The target's only tryptophan sits in a loop, just ahead of a helix rich in greasy side chains. That helix, a second one with acidic residues, and the neighboring loops form the binding site on this peptide maturation system acyl carrier-related protein from Dorea longicatena. The binder is a nanobody. All structures and binding effects here come from computation, not experiment.

Target sequence: MNEEEKLKQIIIKVGGDYEYIRAHPKEKLLGRKIGLWARDLLIIYFEIKKELNINIPENMIINGEFDTYEGIEKIVMDN

Starting nanobody: EVQLVESGGGVVQPGGSLRLSCVASRITSRLPFMAWYRQTPGNQRDWLATIFGRDSIFYADSVKGRFTVSRDNAKNTVYLQMNSLRPEDTALYYCRDLINEYWGQGTLVTVSS

Co-folded model of the target and the binder:
Amino acid sequence: MNEEEKLKQIIIKVGGDYEYIRAHPKEKLLGRKIGLWARDLLIIYFEIKKELNINIPENMIINGEFDTYEGIEKIVMDN
Amino acid sequence: EVQLVESGGGVVQPGGSLRLSCVASRITSRLPFMAWYRQTPGNQRDWLATIFGRDSIFYADSVKGRFTVSRDNAKNTVYLQMNSLRPEDTALYYCRDLINEYWGQGTLVTVSS
């Protein structure tokens, strides 16, 4: 299973609407339209590290790269 | 291990303001997922606010509108700005690293005339 498919499964696992989320890649995951919960984003963080064996730089997170699908996809694909 | 250090507590009159700071002991730790709590004697720690990533910030109803969380990436510091302080805000205030589940030692805030 490639990295993009694993990311899809991680989003589905936390109850995310993958089709909507992928279609709106700049929308905030914790925002009202997507509506993931804070704990869901923590789960996504740990699942990416575990399932994809990626070390996520904390600087990218505090700079907003973990706030949206676009940012998370970039983190996943650039590794 | 990462240790958290809160600071900025003190004694203030009702209606006053204080700004608390939270830093990680490890210079590379940025506290990307962090929360503020407080505790009064004989009670459990109460959640106050959470900051996720750059600016996804959530507040407990009891402090919404009075407390503001912010991040200063240049100083590697997360802040809790507390305004319109009331005697019931007297407590030991903690930051928590939500990734590693570490607590700080706390900083005491006393609101009294």

Numbering runs sequentially along each chain rather than following an antibody scheme. In the starting model, the binder's Phe33 (CDR1), Phe52 (CDR2) and Ile99 (CDR3) cover a hydrophobic patch that includes target Ala38, Leu41, Leu42, Tyr45, Phe46, Ile61 and Phe66. Around it, binder Arg30 hydrogen-bonds to target Glu58 and Asn59, and binder Asp55 pairs with target Lys28.

Every change is in the binder. Each mutant is built on and compared with the template, meaning the best design so far.

## Mutant 1: Gly53→Ser

With Gly53→Ser, the predicted association with the target seems to deteriorate. This CDR2 glycine only grazes target Ile61, Ile62 and Asp67. Serine rests against Ile62 and hydrogen-bonds to Asp67, as binder Ser56 now does too. However, binder Phe52 loses target Leu42, and binder Arg54 loses target Asn63 and Gly64. Making room for even a small side chain may shift the loop at a cost the hydrogen bonds cannot repay. The template keeps glycine.

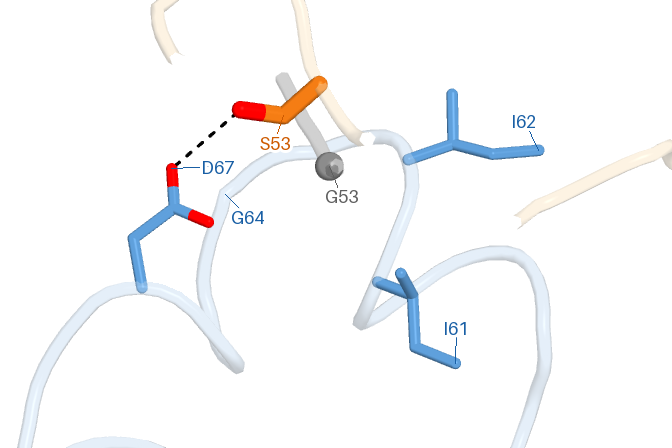
Gly53→Ser beside target Ile61, Ile62, Gly64 and Asp67, with the old residue in gray, the new in orange and the target's residues in blue. Dashes in these pictures mark polar contacts in a single prediction; some don't hold up in repeat predictions, and the text doesn't count them.

## Mutant 2: Leu31→Ile

The computed binding outlook for Leu31→Ile is likely negative. Leu31, in CDR1, brushes target Glu58, while isoleucine makes no consistent contact. So small a loss hardly explains the result, though branching next to the backbone could disturb the loop. Leucine stays.

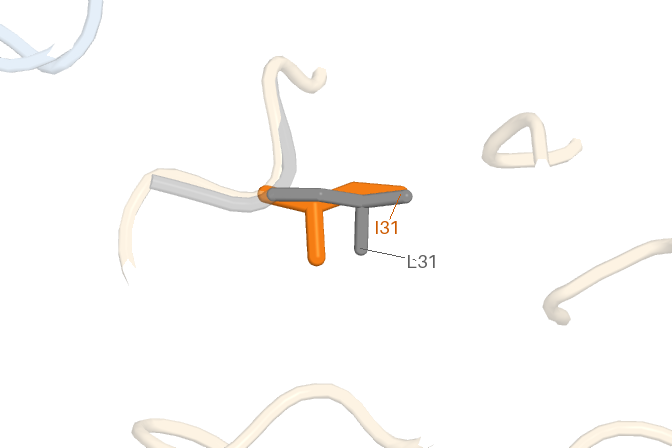
Leu31→Ile, with no target residue near enough to be drawn.

## Mutant 3: Phe52→Arg

As for Phe52→Arg, the binder is predicted to end up binding far worse. The CDR2 phenylalanine nestles among target Leu30, Ala38, Leu41 and Leu42, and with arginine the complex cannot be modelled reliably. The likely problem is a charge pushed into nonpolar surroundings with nothing to pair with. The change is dropped.

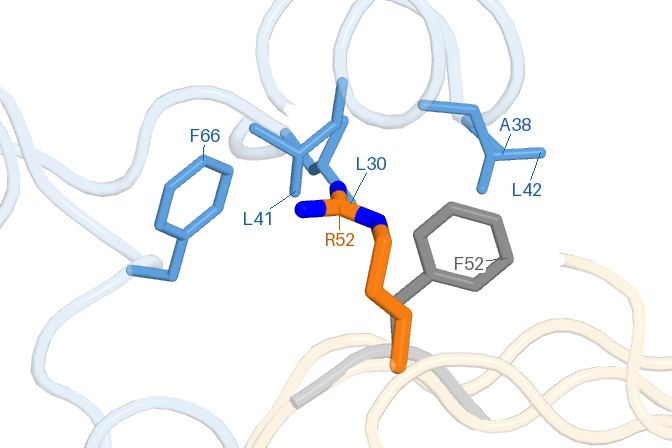
Phe52→Arg laid onto the template's pose, with target Leu30, Ala38, Leu41, Leu42 and Phe66.

## Mutant 4: Phe52→Tyr

The computed verdict on Phe52→Tyr is sharply reduced binding. Tyrosine adds just a hydroxyl to the ring lying against target Ala38 and the leucines, yet no trustworthy binding arrangement emerges. The spot may lack room for that group, or a partner to replace the water it gives up. The template is unchanged.

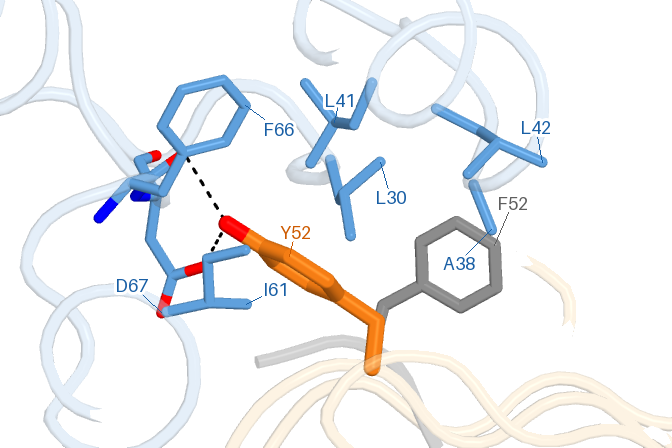
Phe52→Tyr among target Leu30, Ala38, Leu41, Leu42, Ile61, Phe66 and Asp67.

## Mutant 5: Ser56→Arg

Assuming the binder acquires Ser56→Arg, the complex is expected to be less stable. The CDR2 serine skims target Lys28, Leu30 and Asp67. Arginine lies along Leu30 and hydrogen-bonds to its backbone, and binder Leu98 picks up target Leu42. But binder Arg54 now sits close to target Lys28, and repulsion between those positive charges may outweigh the gains. Serine is retained.

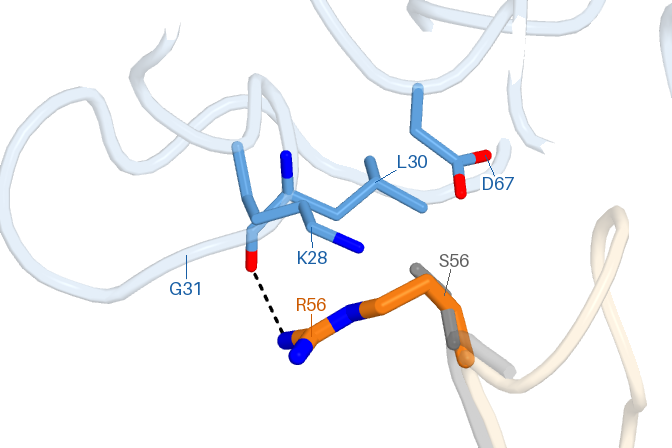
Ser56→Arg near target Lys28, Leu30, Gly31 and Asp67.

## Mutant 6: Phe33→Leu and Arg54→Ser

With Phe33→Leu and Arg54→Ser together, the predicted association deteriorates badly. In the template, Phe33 bridges target Leu42, Tyr45, Ile61 and Phe66, while Arg54 in CDR2 leans on target Asn63 and Gly64. The mutant has no dependable placement on the target. Both side chains shrink, and leucine might underfill the hydrophobic center, but this pair alone cannot assign the blame. Neither change is kept.

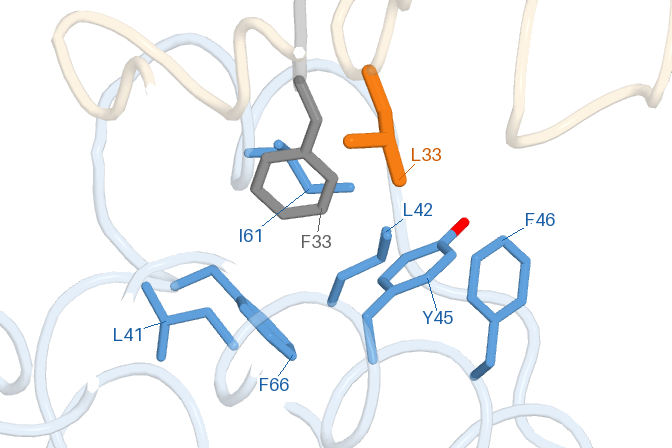
Phe33→Leu among target Leu41, Leu42, Tyr45, Phe46, Ile61 and Phe66.

## Mutant 7: Asp55→Arg

For Asp55→Arg, the modelled binding outlook is strongly negative. Asp55, in CDR2, forms a salt bridge with target Lys28 but also lies near the like-charged target Asp67. Arginine might in principle pair with Asp67, but the model finds no convincing complex. Turning the attraction to Lys28 into repulsion, with a bulkier residue, probably matters more. Aspartate stays.

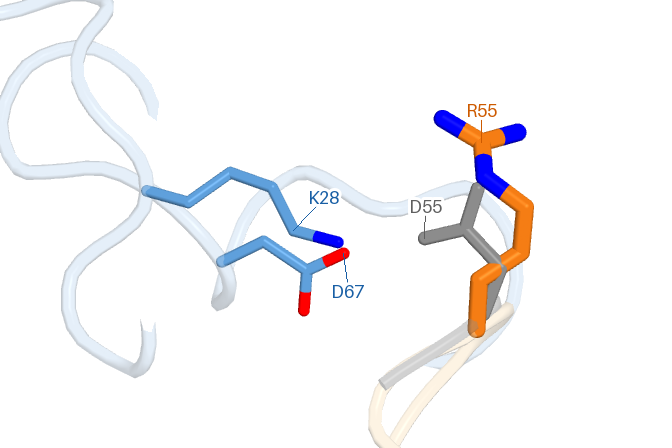
Asp55→Arg with target Lys28 and Asp67.

## Mutant 8: Ser56→Ile

As for Ser56→Ile, the binder comes out binding worse in the prediction. Isoleucine turns serine's glancing contacts with target Leu30 and Asp67 into firm ones, and binder Arg54 gains a hydrogen bond to the backbone of target Asn63. Meanwhile, binder Phe52 loses Leu30. Since arginine also loses here despite added contacts, position 56 may be best left small, as it is in the template.

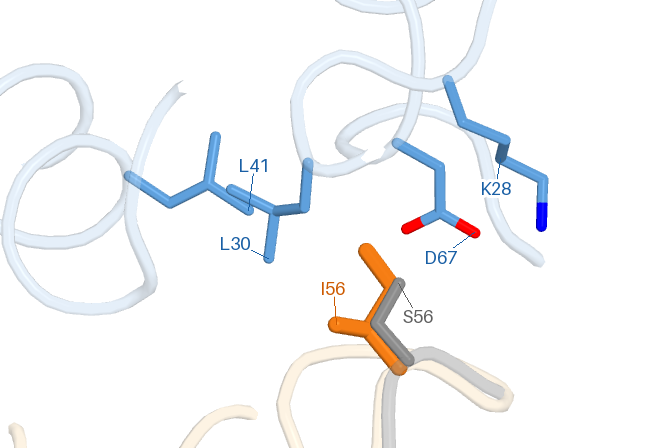
Ser56→Ile near target Lys28, Leu30, Leu41 and Asp67.

## Mutant 9: Phe52→Trp and Ser56→Arg

The predicted verdict on Phe52→Trp plus Ser56→Arg is greatly reduced binding. There is no reliable model to show what becomes of Phe52's contacts with target Ala38 and the leucines. Ser56→Arg alone carries a milder penalty, so tryptophan probably adds damage, perhaps by being too large for the space. Both changes are discarded.

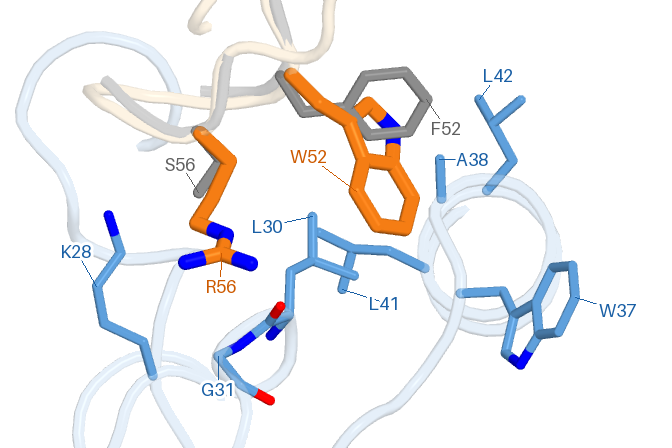
Phe52→Trp and Ser56→Arg laid onto the template's pose, with target Lys28, Leu30, Gly31, Trp37, Ala38, Leu41 and Leu42.

## Mutant 10: Arg54→Ser

If the binder takes Arg54→Ser alone, the modelled complex is less stable. Serine gives up arginine's contacts with target Asn63 and Gly64 for a hydrogen bond to target Asp67, and binder Phe52 loses target Leu42. As in mutant 1, bonding to Asp67 does not appear to make up for lost packing. The penalty is smaller than in mutant 6, suggesting that Phe33→Leu contributes there. The template stands.

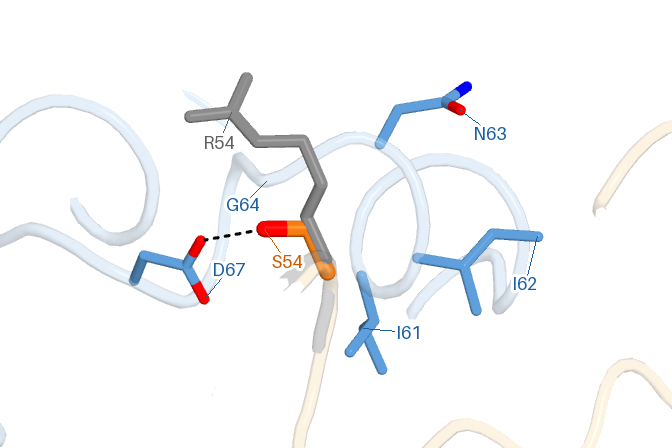
Arg54→Ser beside target Ile61, Ile62, Asn63, Gly64 and Asp67.

## Mutant 11: Asn100→Arg

With Asn100→Arg, the predicted association with the target seems to improve. The CDR3 asparagine has no lasting contact, whereas arginine reaches target Glu58 and forms a salt bridge. Binder Arg54 slips off target Gly64, apparently an affordable loss. The gain plausibly comes from giving an idle position an oppositely charged partner while leaving the hydrophobic center intact. This mutant becomes the template.

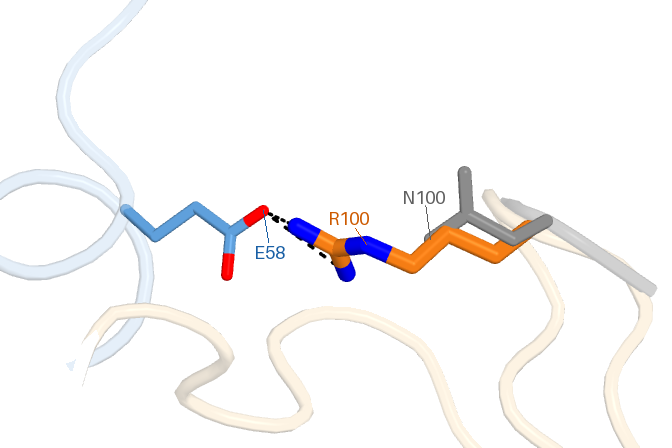
Asn100→Arg with target Glu58.

## Mutant 12: Gly53→Arg

The computed binding outlook for Gly53→Arg is very poor. Glycine sits just off target Ile61, Ile62 and Asp67, and arginine leaves the binder without a credible docking position despite the nearby acid. Taken with the serine result, this suggests there is little room for any side chain. The Arg100 template remains.

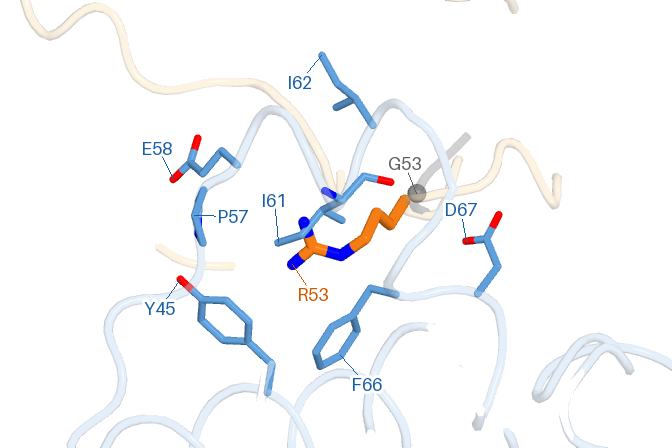
Gly53→Arg laid onto the template's pose, with target Tyr45, Pro57, Glu58, Ile61, Ile62, Phe66 and Asp67.

## Mutant 13: Ser56→Thr and Phe58→Leu

As for Ser56→Thr with Phe58→Leu, the binder is expected to bind far worse. Threonine settles against target Leu30, but leucine at CDR2 position 58 loses the ring's contact with that residue and only grazes target Ala38. The center suffers too: binder Phe33 loses target Tyr45 and Phe66, and binder Phe52 loses target Leu42. That loosening probably explains the drop, though it cannot be pinned on either change. Neither is carried forward.

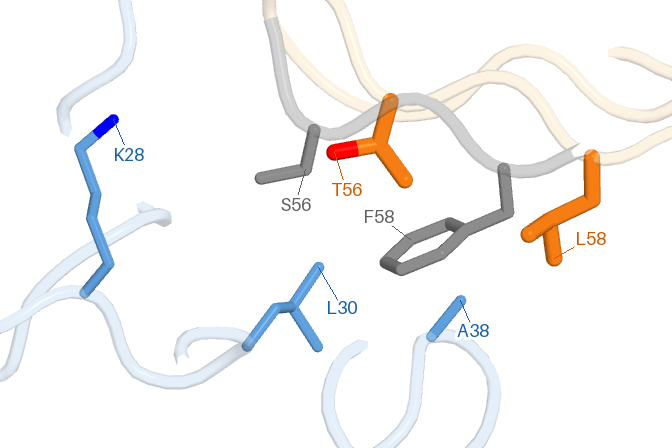
Ser56→Thr and Phe58→Leu near target Lys28, Leu30 and Ala38.

## Mutant 14: Phe33→Tyr

The modelled verdict on Phe33→Tyr is reduced binding. Tyrosine keeps target Leu42, Tyr45 and Ile61 but loses target Phe66. The hydroxyl may stop the ring from seating fully in this nonpolar hollow. Along with mutant 6, this points to a preference for a plain aromatic ring, and the template keeps it.

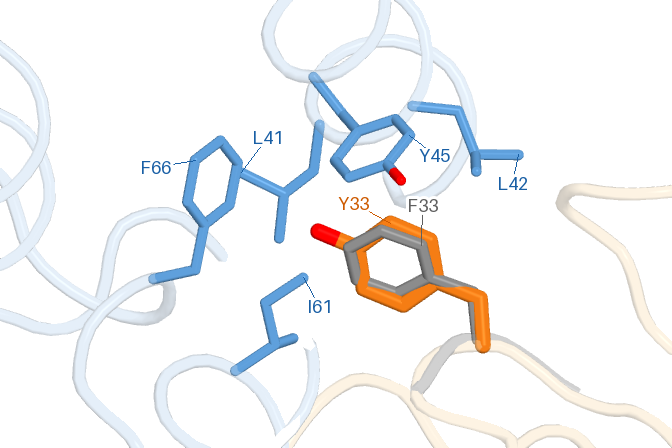
Phe33→Tyr among target Leu41, Leu42, Tyr45, Ile61 and Phe66.

## Mutant 15: Arg54→Pro and Phe58→Gln

Assuming the binder acquires Arg54→Pro and Phe58→Gln, the complex is predicted to be more stable. Proline holds target Asn63 and regains Gly64. Glutamine leaves target Leu30 to lie against Trp37 and Ala38, hydrogen-bonding to the Ala38 backbone. Binder Thr50 also meets Ala38, and binder Asp55 gains close contact with target Lys28 and a backbone hydrogen bond to target Asp67. Binder Phe52 loses target Leu42, so that loss need not be decisive.

Proline may stiffen the CDR2 turn, and glutamine's amide can satisfy a backbone group that neither phenylalanine nor leucine can. Neither change is tested alone, so the credit belongs to the pair, and both enter the template.

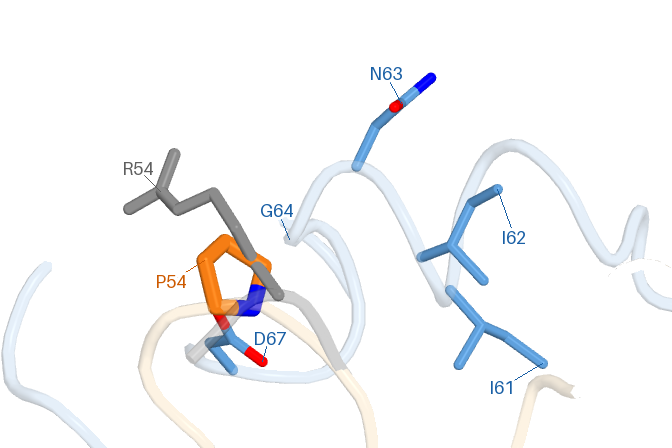
Arg54→Pro beside target Ile61, Ile62, Asn63, Gly64 and Asp67.

## Mutant 16: Phe52→Ile

With Phe52→Ile, the computed association appears to improve. By now Phe52 engages only target Ala38 and Leu41, and isoleucine touches the same residues, so the contacts do not explain the gain. A compact, wholly nonpolar side chain may simply fit more comfortably. That would agree with the poor predictions for arginine, tyrosine and the tryptophan pair, although those come from an earlier template. Isoleucine is kept.

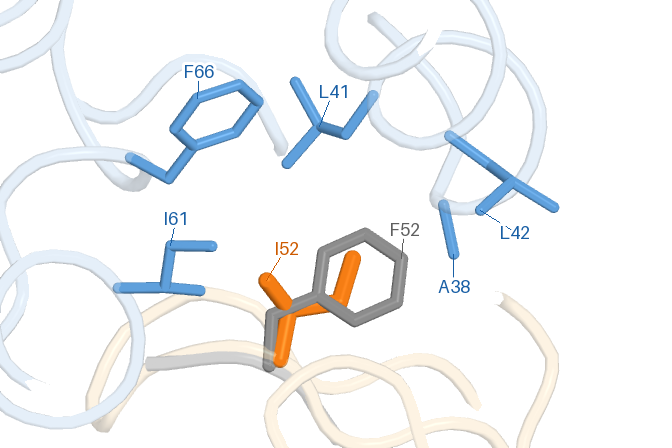
Phe52→Ile among target Ala38, Leu41, Leu42, Ile61 and Phe66.

## What this target wants

The best design is mutant 16, carrying Phe52→Ile, Arg54→Pro, Phe58→Gln and Asn100→Arg. It is predicted to bind far better than the starting nanobody, with a confidently modelled interface.

Final nanobody: EVQLVESGGGVVQPGGSLRLSCVASRITSRLPFMAWYRQTPGNQRDWLATIIGPDSIQYADSVKGRFTVSRDNAKNTVYLQMNSLRPEDTALYYCRDLIREYWGQGTLVTVSS

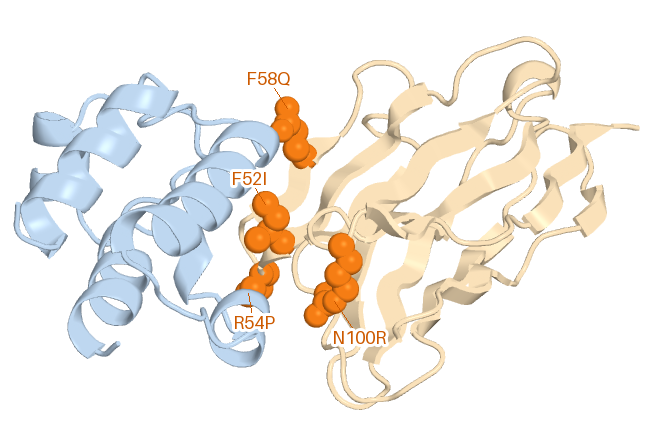
The whole final complex, with the target in pale blue, the binder in pale orange and the side chains that differ from the start as orange spheres.

The predictions favor a snug, nonpolar center. Binder Phe33 spans target Leu41, Leu42, Tyr45, Ile61 and Phe66, and a compact hydrophobe at binder position 52 covers target Ala38 and Leu41. Binder Leu98 and Ile99 extend that cover along the same helix, while framework Arg71 and Asn73 rest on target Ile62, though none of these is varied here.

At the rim, the models favor matched charges: binder Asp55 for target Lys28, and binder Arg100 for target Glu58, which binder Arg30 also holds. In CDR2 they prefer glycine at 53, serine at 56, and the combination of Pro54 against the target's Asn63–Gly64 turn with Gln58 beside its Trp37.

They argue against hydroxyls at binder positions 33 and 52, charge or extra bulk at 52, larger residues at 53 and 56, isoleucine at 31, and charge reversal at 55. Above all, a new hydrogen bond or contact seems a poor trade when it unseats the packing around it.